Designing a minibinder against a DUF4402 domain-containing protein

The target is a DUF4402 domain-containing protein from Flavobacteriaceae.

Target sequence: MKPLKTIFLGLLFLIAANLSAQNFYIYPEQALEFGDFIVAGTGGTVTVTNSGMRSSSGTIQLLNSEYYPAIFTISTDNPAPINIIIEVSRESLINSEGTTMMMASVSTIADTYTIQAGKPVQVRIGGTIQVNSGVFSPGEFQGNISITVSPNSE

Starting binder sequence: MAREVRRYELDGAQVVLLLSRSVDADGRVRYKVAASVVFEKRDPDTGRRIMEVYNPFSISAATDDPDEAFEIAFAEMERRWAEIRREFA

Here is the predicted structure of the unmutated complex.
Amino acid sequence: MKPLKTIFLGLLFLIAANLSAQNFYIYPEQALEFGDFIVAGTGGTVTVTNSGMRSSSGTIQLLNSEYYPAIFTISTDNPAPINIIIEVSRESLINSEGTTMMMASVSTIADTYTIQAGKPVQVRIGGTIQVNSGVFSPGEFQGNISITVSPNSE
Amino acid sequence: MAREVRRYELDGAQVVLLLSRSVDADGRVRYKVAASVVFEKRDPDTGRRIMEVYNPFSISAATDDPDEAFEIAFAEMERRWAEIRREFA
């Protein structure tokens, strides 16, 4: 009588490991905030640099208020280094009471980063808005400022 | 103060509320909450995973209580959630 050889392959869950090894995560830490200001005359610009300095041009009078660059932490569980690319869309900002289009220009220290398990990076993003006459508090603007993070295929 | 952050999940997406302080023209302290949402997507051309961050709104809460400011902002995120998903997801 031949004994039945029962082989239970401990099928390792290596399939999921390949997918997980390329994962990265984004953690918004700080929003881009221009603070408060008064628009006199024809207006101008307000800038917050990626280093957190604020300035204005034209007839803008800056008020004492908090202002911030955007800050994102990007991390991975991958033990090997991953190169990533940061793309920032310069989309219009819209006032909640009506449609006011303001162009945000953006600045970063770099658009490529290397991340690795235990070695996250911080991405700092500044911007400039164009402010027209009659706007008193641009901190009330809402809109889509999109940031796309993708693996660098190189 | 501007570094107070609360993180949530709605329908598998990370929702982040970022609280900052402002002072109005009368000298009163007000809280402002910026709302962020993170969507995972696939690049339709390459199939690669990409992560996109959107800031659909910020809200100035008429309160001097930061917990209430976060509650107001989260309620607004929930109220707009279907619109936000439709527009950005």
């Amino acid at each position: 009588m031949k004994p039945l050889k029962t082989i239970f392959l401990g099928l390792l869950f290596l399939i999921a490991a390949n997918l997980s090894a390329q994962n990265f995560y984004i953690y918004p830490e700080q929003a881009l905030e221009f603070g408060d200001f008064i628009v006199a005359g024809t207006g101008g610009t307000v800038t917050v640099t990626n280093s957190g300095m604020r300035s204005s041009s034209g007839t803008i009078q800056l008020l004492n208020s908090e202002y911030y660059p955007a800050i994102f932490t990007i991390s991975t569980d991958n033990p090997a280094p991953i190169n990533i690319i940061i793309e920032v869309s310069r989309e219009s900002l819209i006032n909640s009471e009506g449609t006011t289009m303001m162009m945000a220009s953006v600045s970063t220290i770099a658009d490529t980063y290397t991340i690795q398990a235990g070695k996250p990076v911080q991405v700092r993003i500044g911007g400039t808005i164009q402010v027209n006459s009659g706007v008193f508090s641009p901190g009330e603007f809402q809109g889509n400022i999109s940031i796309t993070v993708s693996p660098n295929s190189e | 103060m501007a570094r107070e952050v609360r993180r949530y999940e709605l329908d598998g997406a990370q929702v982040v509320l970022l609280l900052s302080r402002s002072v109005d023209a009368d000298g009163r302290v007000r809280y402002k909450v910026a709302a962020s949402v993170v969507f995972e997507k696939r690049d339709p051309d390459t199939g690669r995973r990409i992560m996109e961050v959107y800031n659909p709104f910020s809200i100035s809460a008429a309160t001097d209580d930061p917990d209430e400011a976060f509650e107001i902002a989260f309620a607004e995120m929930e109220r707009r959630w279907a619109e936000i998903r439709r527009e950005f997801a």

Nothing here was tested at the bench: all structures and all effects on binding are a model's predictions.

1. Q: What does A2→P/M51→A do to the starting binder, the first parent? A: Computed binding goes down. Binder position 2, in a loop, has no lasting target contact either way. In the binder's fourth strand, A51 keeps methionine's backbone hydrogen bond to target V149 and still meets F24 and I26. Alanine offers these hydrophobic residues much less surface, a likely cost, though the proline may also matter.

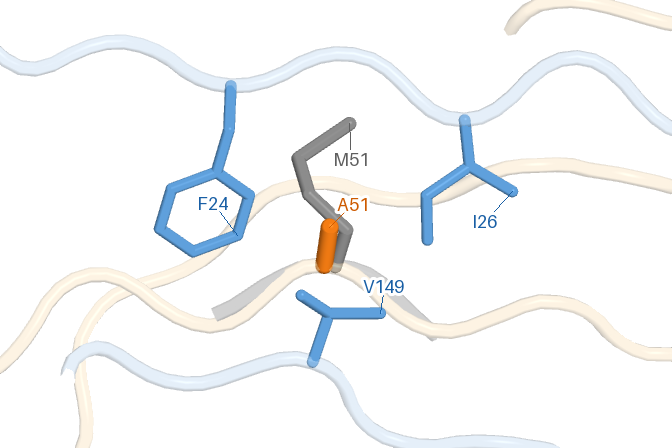
M51→A beside target F24, I26 and V149, with the old side chain gray, the new one orange and target residues blue. Dashes in these pictures mark polar contacts in a single prediction; some don't hold up in repeat predictions, and the text doesn't count them.

2. Q: How does R49→K/M51→A fare? A: It is predicted to weaken binding. The binder's R49 donates a hydrogen bond to the backbone of target F24, whereas lysine only grazes F24 and V149. A51 now holds just target I26, without the V149 backbone bond. Both mutations appear to loosen the same stretch of the fourth strand.

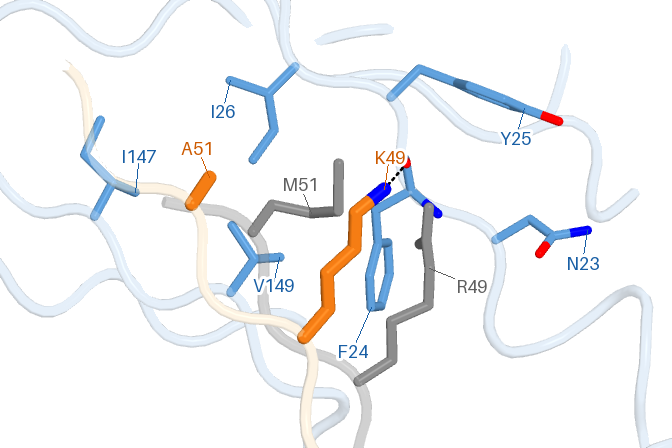
R49→K/M51→A near target F24, I26 and V149.

3. Q: What follows from S58→D/F88→L? A: The pair is predicted to destabilize the complex. In the binder's fifth strand, D58 rests against target Q142 but lacks serine's backbone hydrogen bond to it. On the helix, the smaller L88 loses phenylalanine's contact with target N144. Binder R7 and Q14 also lose their bonds to the target backbone, and a few new contacts elsewhere apparently do not compensate.

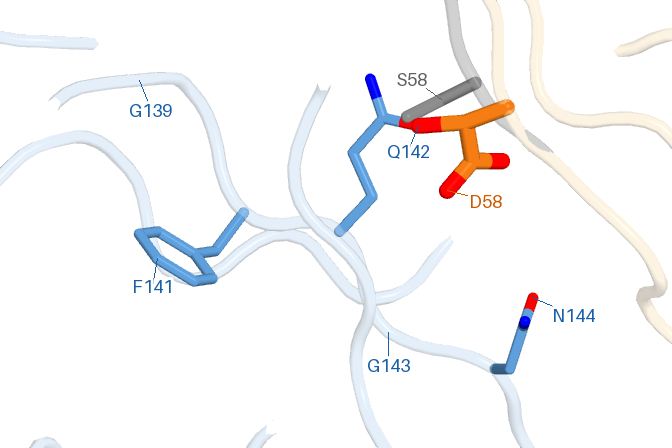
S58→D near target F141, Q142 and N144.

4. Q: And R7→H/F57→R? A: Computed binding drops sharply. From the binder's first strand, R7 lies against target Y27, hydrogen-bonds to the P28 backbone and forms a salt bridge with E29. Histidine, shorter and mostly neutral, merely brushes P28. In a binder loop, R57 trades phenylalanine's packing against target Q142 for faint contact, and the whole binder settles differently. Losing R7's interactions is a plausible cause, but is not tested alone.

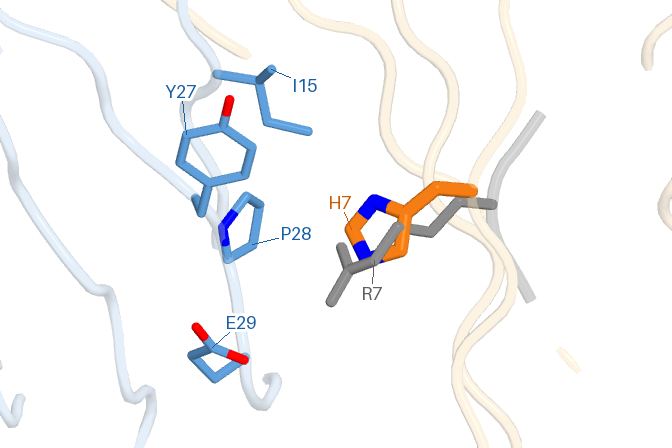
R7→H with target Y27, P28 and E29.

5. Q: What about K32→R/M51→L? A: This is predicted to strengthen binding, and the variant becomes the parent. Branched L51 retains the contacts with target F24 and I26 and the V149 backbone bond, and adds Y25. Binder V38 also reaches target I26. In the third strand, R32 gives up lysine's salt bridge to target E33 and only skims E33, E140 and F141. The contacts point toward better hydrophobic packing around leucine, although the two effects cannot be separated.

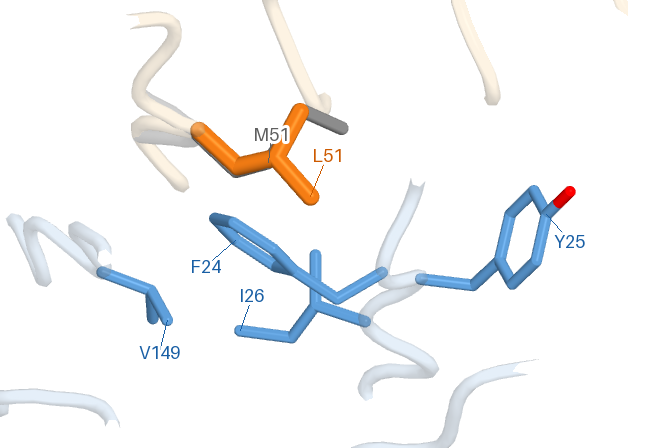
M51→L among target F24, Y25, I26 and V149.

6. Q: How does Y8→F/L51→A compare with this parent? A: Computed binding falls. Neither aromatic residue at binder position 8 stays in contact with the target. A51 keeps the backbone bond to target V149 and touches I26, but lets go of F24 and Y25, while binder R49 loses its bond to F24. Alanine here has accompanied a decline with each partner mutation, suggesting that this patch needs a sizeable side chain.

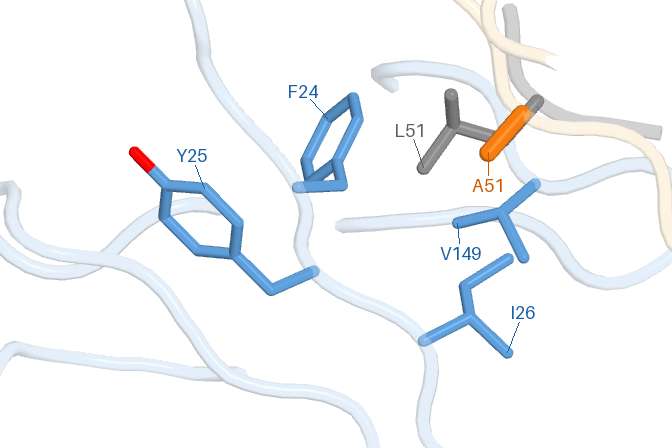
L51→A with target F24, Y25, I26 and V149.

7. Q: What happens with R7→V/Q14→M? A: Predicted binding weakens greatly. The model cannot place the binder reliably, so the new contacts are unknown. In the parent, R7 engages target Y27, P28 and E29, and the binder's second-strand Q14 hydrogen-bonds to the I26 backbone. Hydrophobic replacements cannot supply those polar bonds, which may leave this end of the interface unanchored.

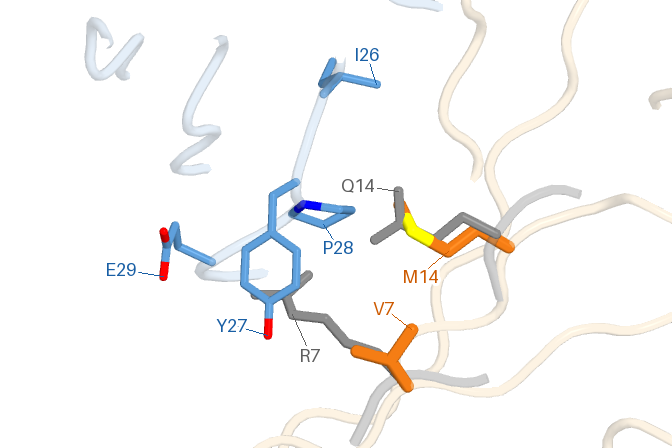
R7→V/Q14→M near target I26, Y27, P28 and E29.

8. Q: Where does R32→S/E52→M lead? A: To a large fall in computed binding. The binder's short S32 loses even arginine's light contact with the target. In the fourth strand, E52 sits against target T148, but methionine only skirts S146, I147 and T148. Binder Q14 and Y54 also lose contacts with target I26 and S146. Either lost positive charge near target acids or a looser strand could be responsible.

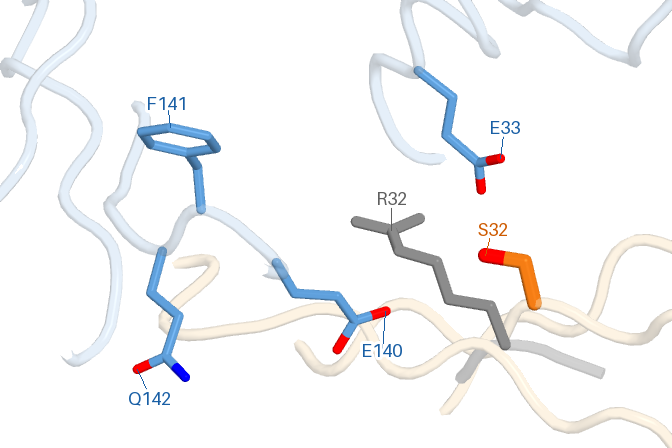
R32→S near target E33, E140 and F141.

9. Q: What is the effect of L18→Q/V53→Y? A: Computed binding is essentially unchanged, and the parent stays. In the binder's second strand, Q18 loses leucine's contact with target E29, keeps Q30 and A31, and hydrogen-bonds to the A31 backbone. The bulkier Y53 preserves valine's F72 contact and I147 backbone bond, but exchanges target I26 for P28 and I147. Gains and losses may simply balance.

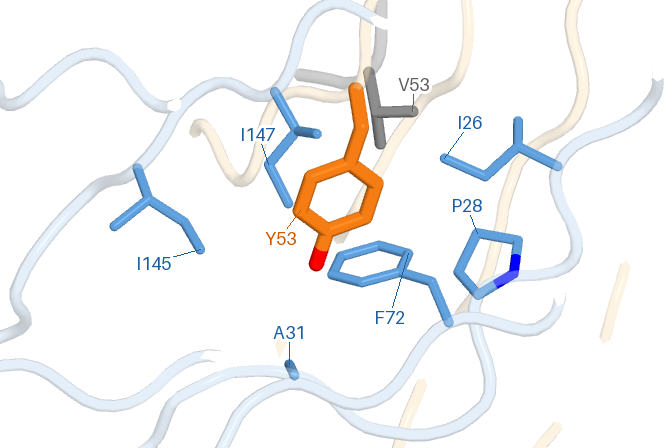
V53→Y among target I26, P28, F72 and I147.

10. Q: What comes of N55→Y/F57→Q? A: The complex is predicted to be much less stable. In this binder loop, N55 makes a backbone hydrogen bond to target N144. Tyrosine instead bonds to the Q30 backbone and leans on A31, F72 and N144. Q57 leaves a faint Q142 contact for target S92, I94 and N144. Binder Y54 and S58 lose their hold on target S146 and Q142, so the new contacts may come at the expense of the loop's original fit.

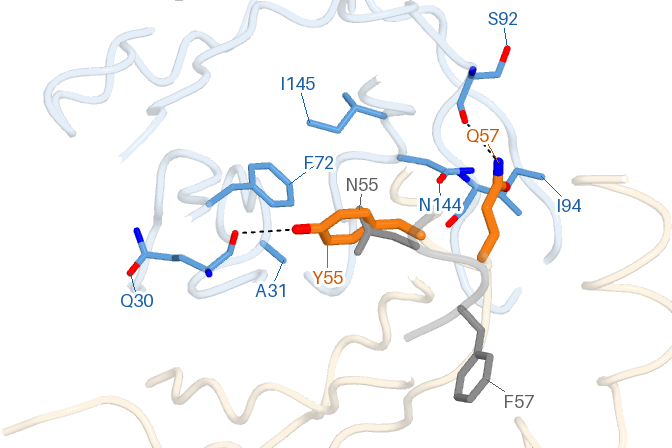
N55→Y/F57→Q with target Q30, A31, F72, S92, I94 and N144.

11. Q: How about R48→Y/E52→L? A: Computed binding goes down steeply. Both fourth-strand residues keep their partners, Y48 against target P151 and L52 against T148, so local contacts do not explain the drop. Elsewhere, binder S20 and S60 lose hydrogen bonds to target E33 and E140, and Y54 leaves S146. Replacing two charged side chains with more hydrophobic ones may disturb how the binder sits.

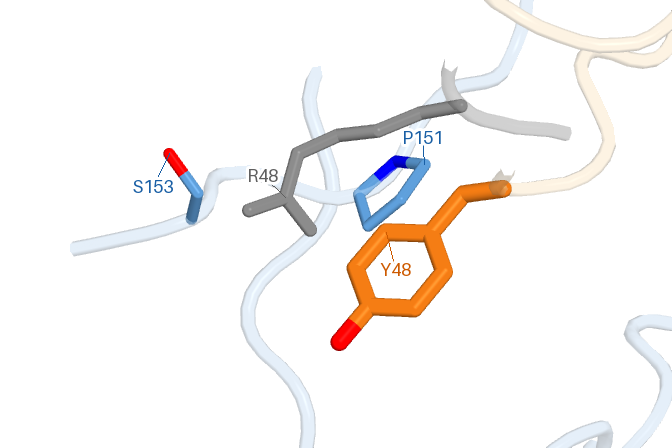
R48→Y beside target P151 and S153.

12. Q: What does R7→I/R32→L bring? A: It is predicted to weaken binding severely. No dependable bound arrangement emerges, so only the parent's contacts offer clues. Isoleucine cannot reproduce R7's bonds to target P28 and E29, and leucine removes the charge near target E33 and E140. These acidic surroundings probably suit arginine better.

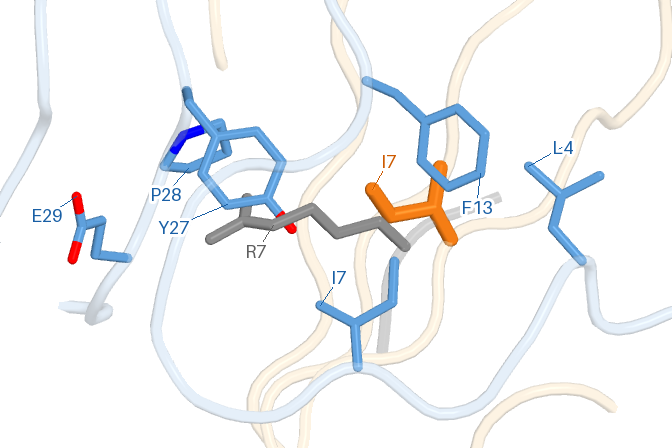
R7→I near target Y27, P28 and E29.

13. Q: And R32→I/I59→E? A: Computed binding declines heavily. I32 loses arginine's slight contacts, and position 59, in the binder's fifth strand, has no lasting target contact before or after. The binder repositions, losing V38's contact with target I26 and S60's bond to E140. The pair makes the binder more negative, which may be unfavorable opposite target acids, and glutamate could also disturb its fold.

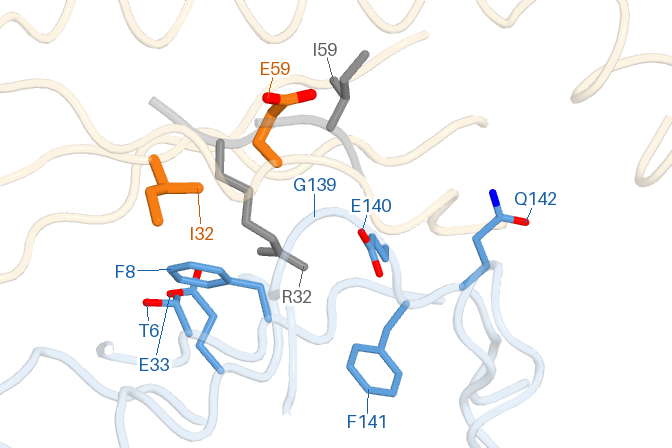
R32→I/I59→E near target E33, E140, F141 and Q142.

14. Q: What results from V16→I/R48→K? A: This is predicted to destabilize the complex greatly. The binder's second-strand I16 still meets target P28, and K48 still meets P151, though binder R7 loses its bond to the P28 backbone. Isoleucine's extra methyl group might crowd that spot, but the contacts hardly account for so large an effect from conservative mutations.

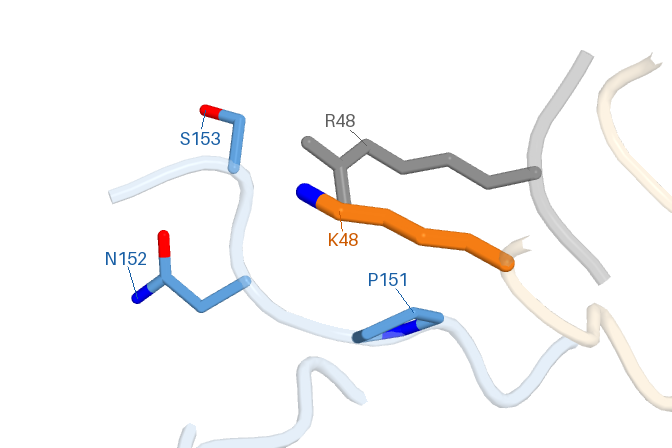
R48→K with target P151, N152 and S153.

15. Q: How does L18→M/Y54→H perform? A: Computed binding goes up, and this variant is the new parent. Flexible M18 keeps leucine's contacts with target E29, Q30 and A31. H54 replaces tyrosine's packing against target N144 and S146 with a hydrogen bond to S146. Binder S20 and R21 engage target E66, and R32 forms a salt bridge with D36, while R3 leaves target E33 and Y68 and R7 leaves Y27. The new polar bonds plausibly outweigh these losses, but neither mutation can take sole credit.

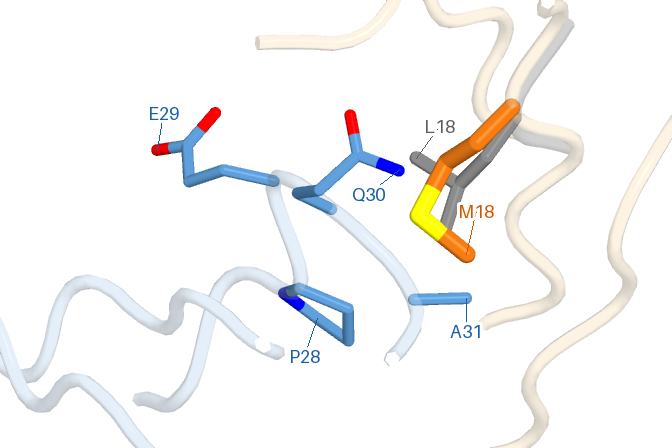
L18→M along target P28, E29, Q30 and A31.

16. Q: What does R7→E/H54→N do? A: It is predicted to weaken binding. E7 lies against target Y27 but loses the P28 hydrogen bond and E29 salt bridge, putting like charges near each other. N54 contacts and hydrogen-bonds to both target N144 and S146, while binder F88 leaves N144. With position 54 still well connected, the charge reversal seems the likelier cause.

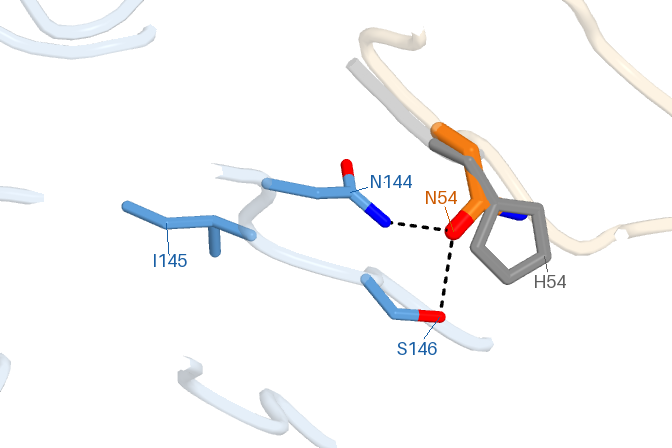
H54→N with target N144, I145 and S146.

The best design is variant 15, carrying L18→M/K32→R/M51→L/Y54→H. Its computed binding is far above the starting design's, and its interface is confidently predicted.

Final binder sequence: MAREVRRYELDGAQVVLMLSRSVDADGRVRYRVAASVVFEKRDPDTGRRILEVHNPFSISAATDDPDEAFEIAFAEMERRWAEIRREFA

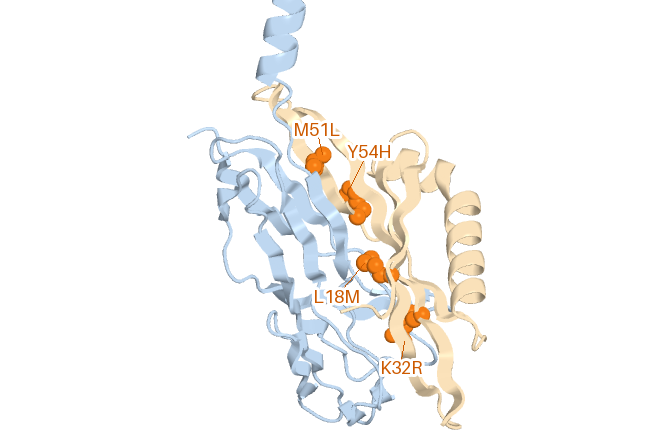
The whole final complex, with the target pale blue, the binder pale orange and side chains that differ from the start as orange spheres.

What does this target want? The predictions favor a binder strand paired with the target's, through backbone bonds from binder positions 51 and 53 to target V149 and I147. They favor a substantial hydrophobic side chain such as leucine at 51, against target F24, Y25 and I26, and a hydrogen-bonding histidine at 54, facing S146. Binder R7 anchors target P28 and E29, Q14 bonds to the I26 backbone, and R32 supplies positive charge near D36. Methionine suits position 18, and there seems to be some latitude there and at 53.

The predictions argue against alanine at 51, removing the positive charge at 7 or 32, and replacing binder R48, E52 or the loop residues N55 and F57. Because mutations always came in pairs, each preference for a single position remains an inference.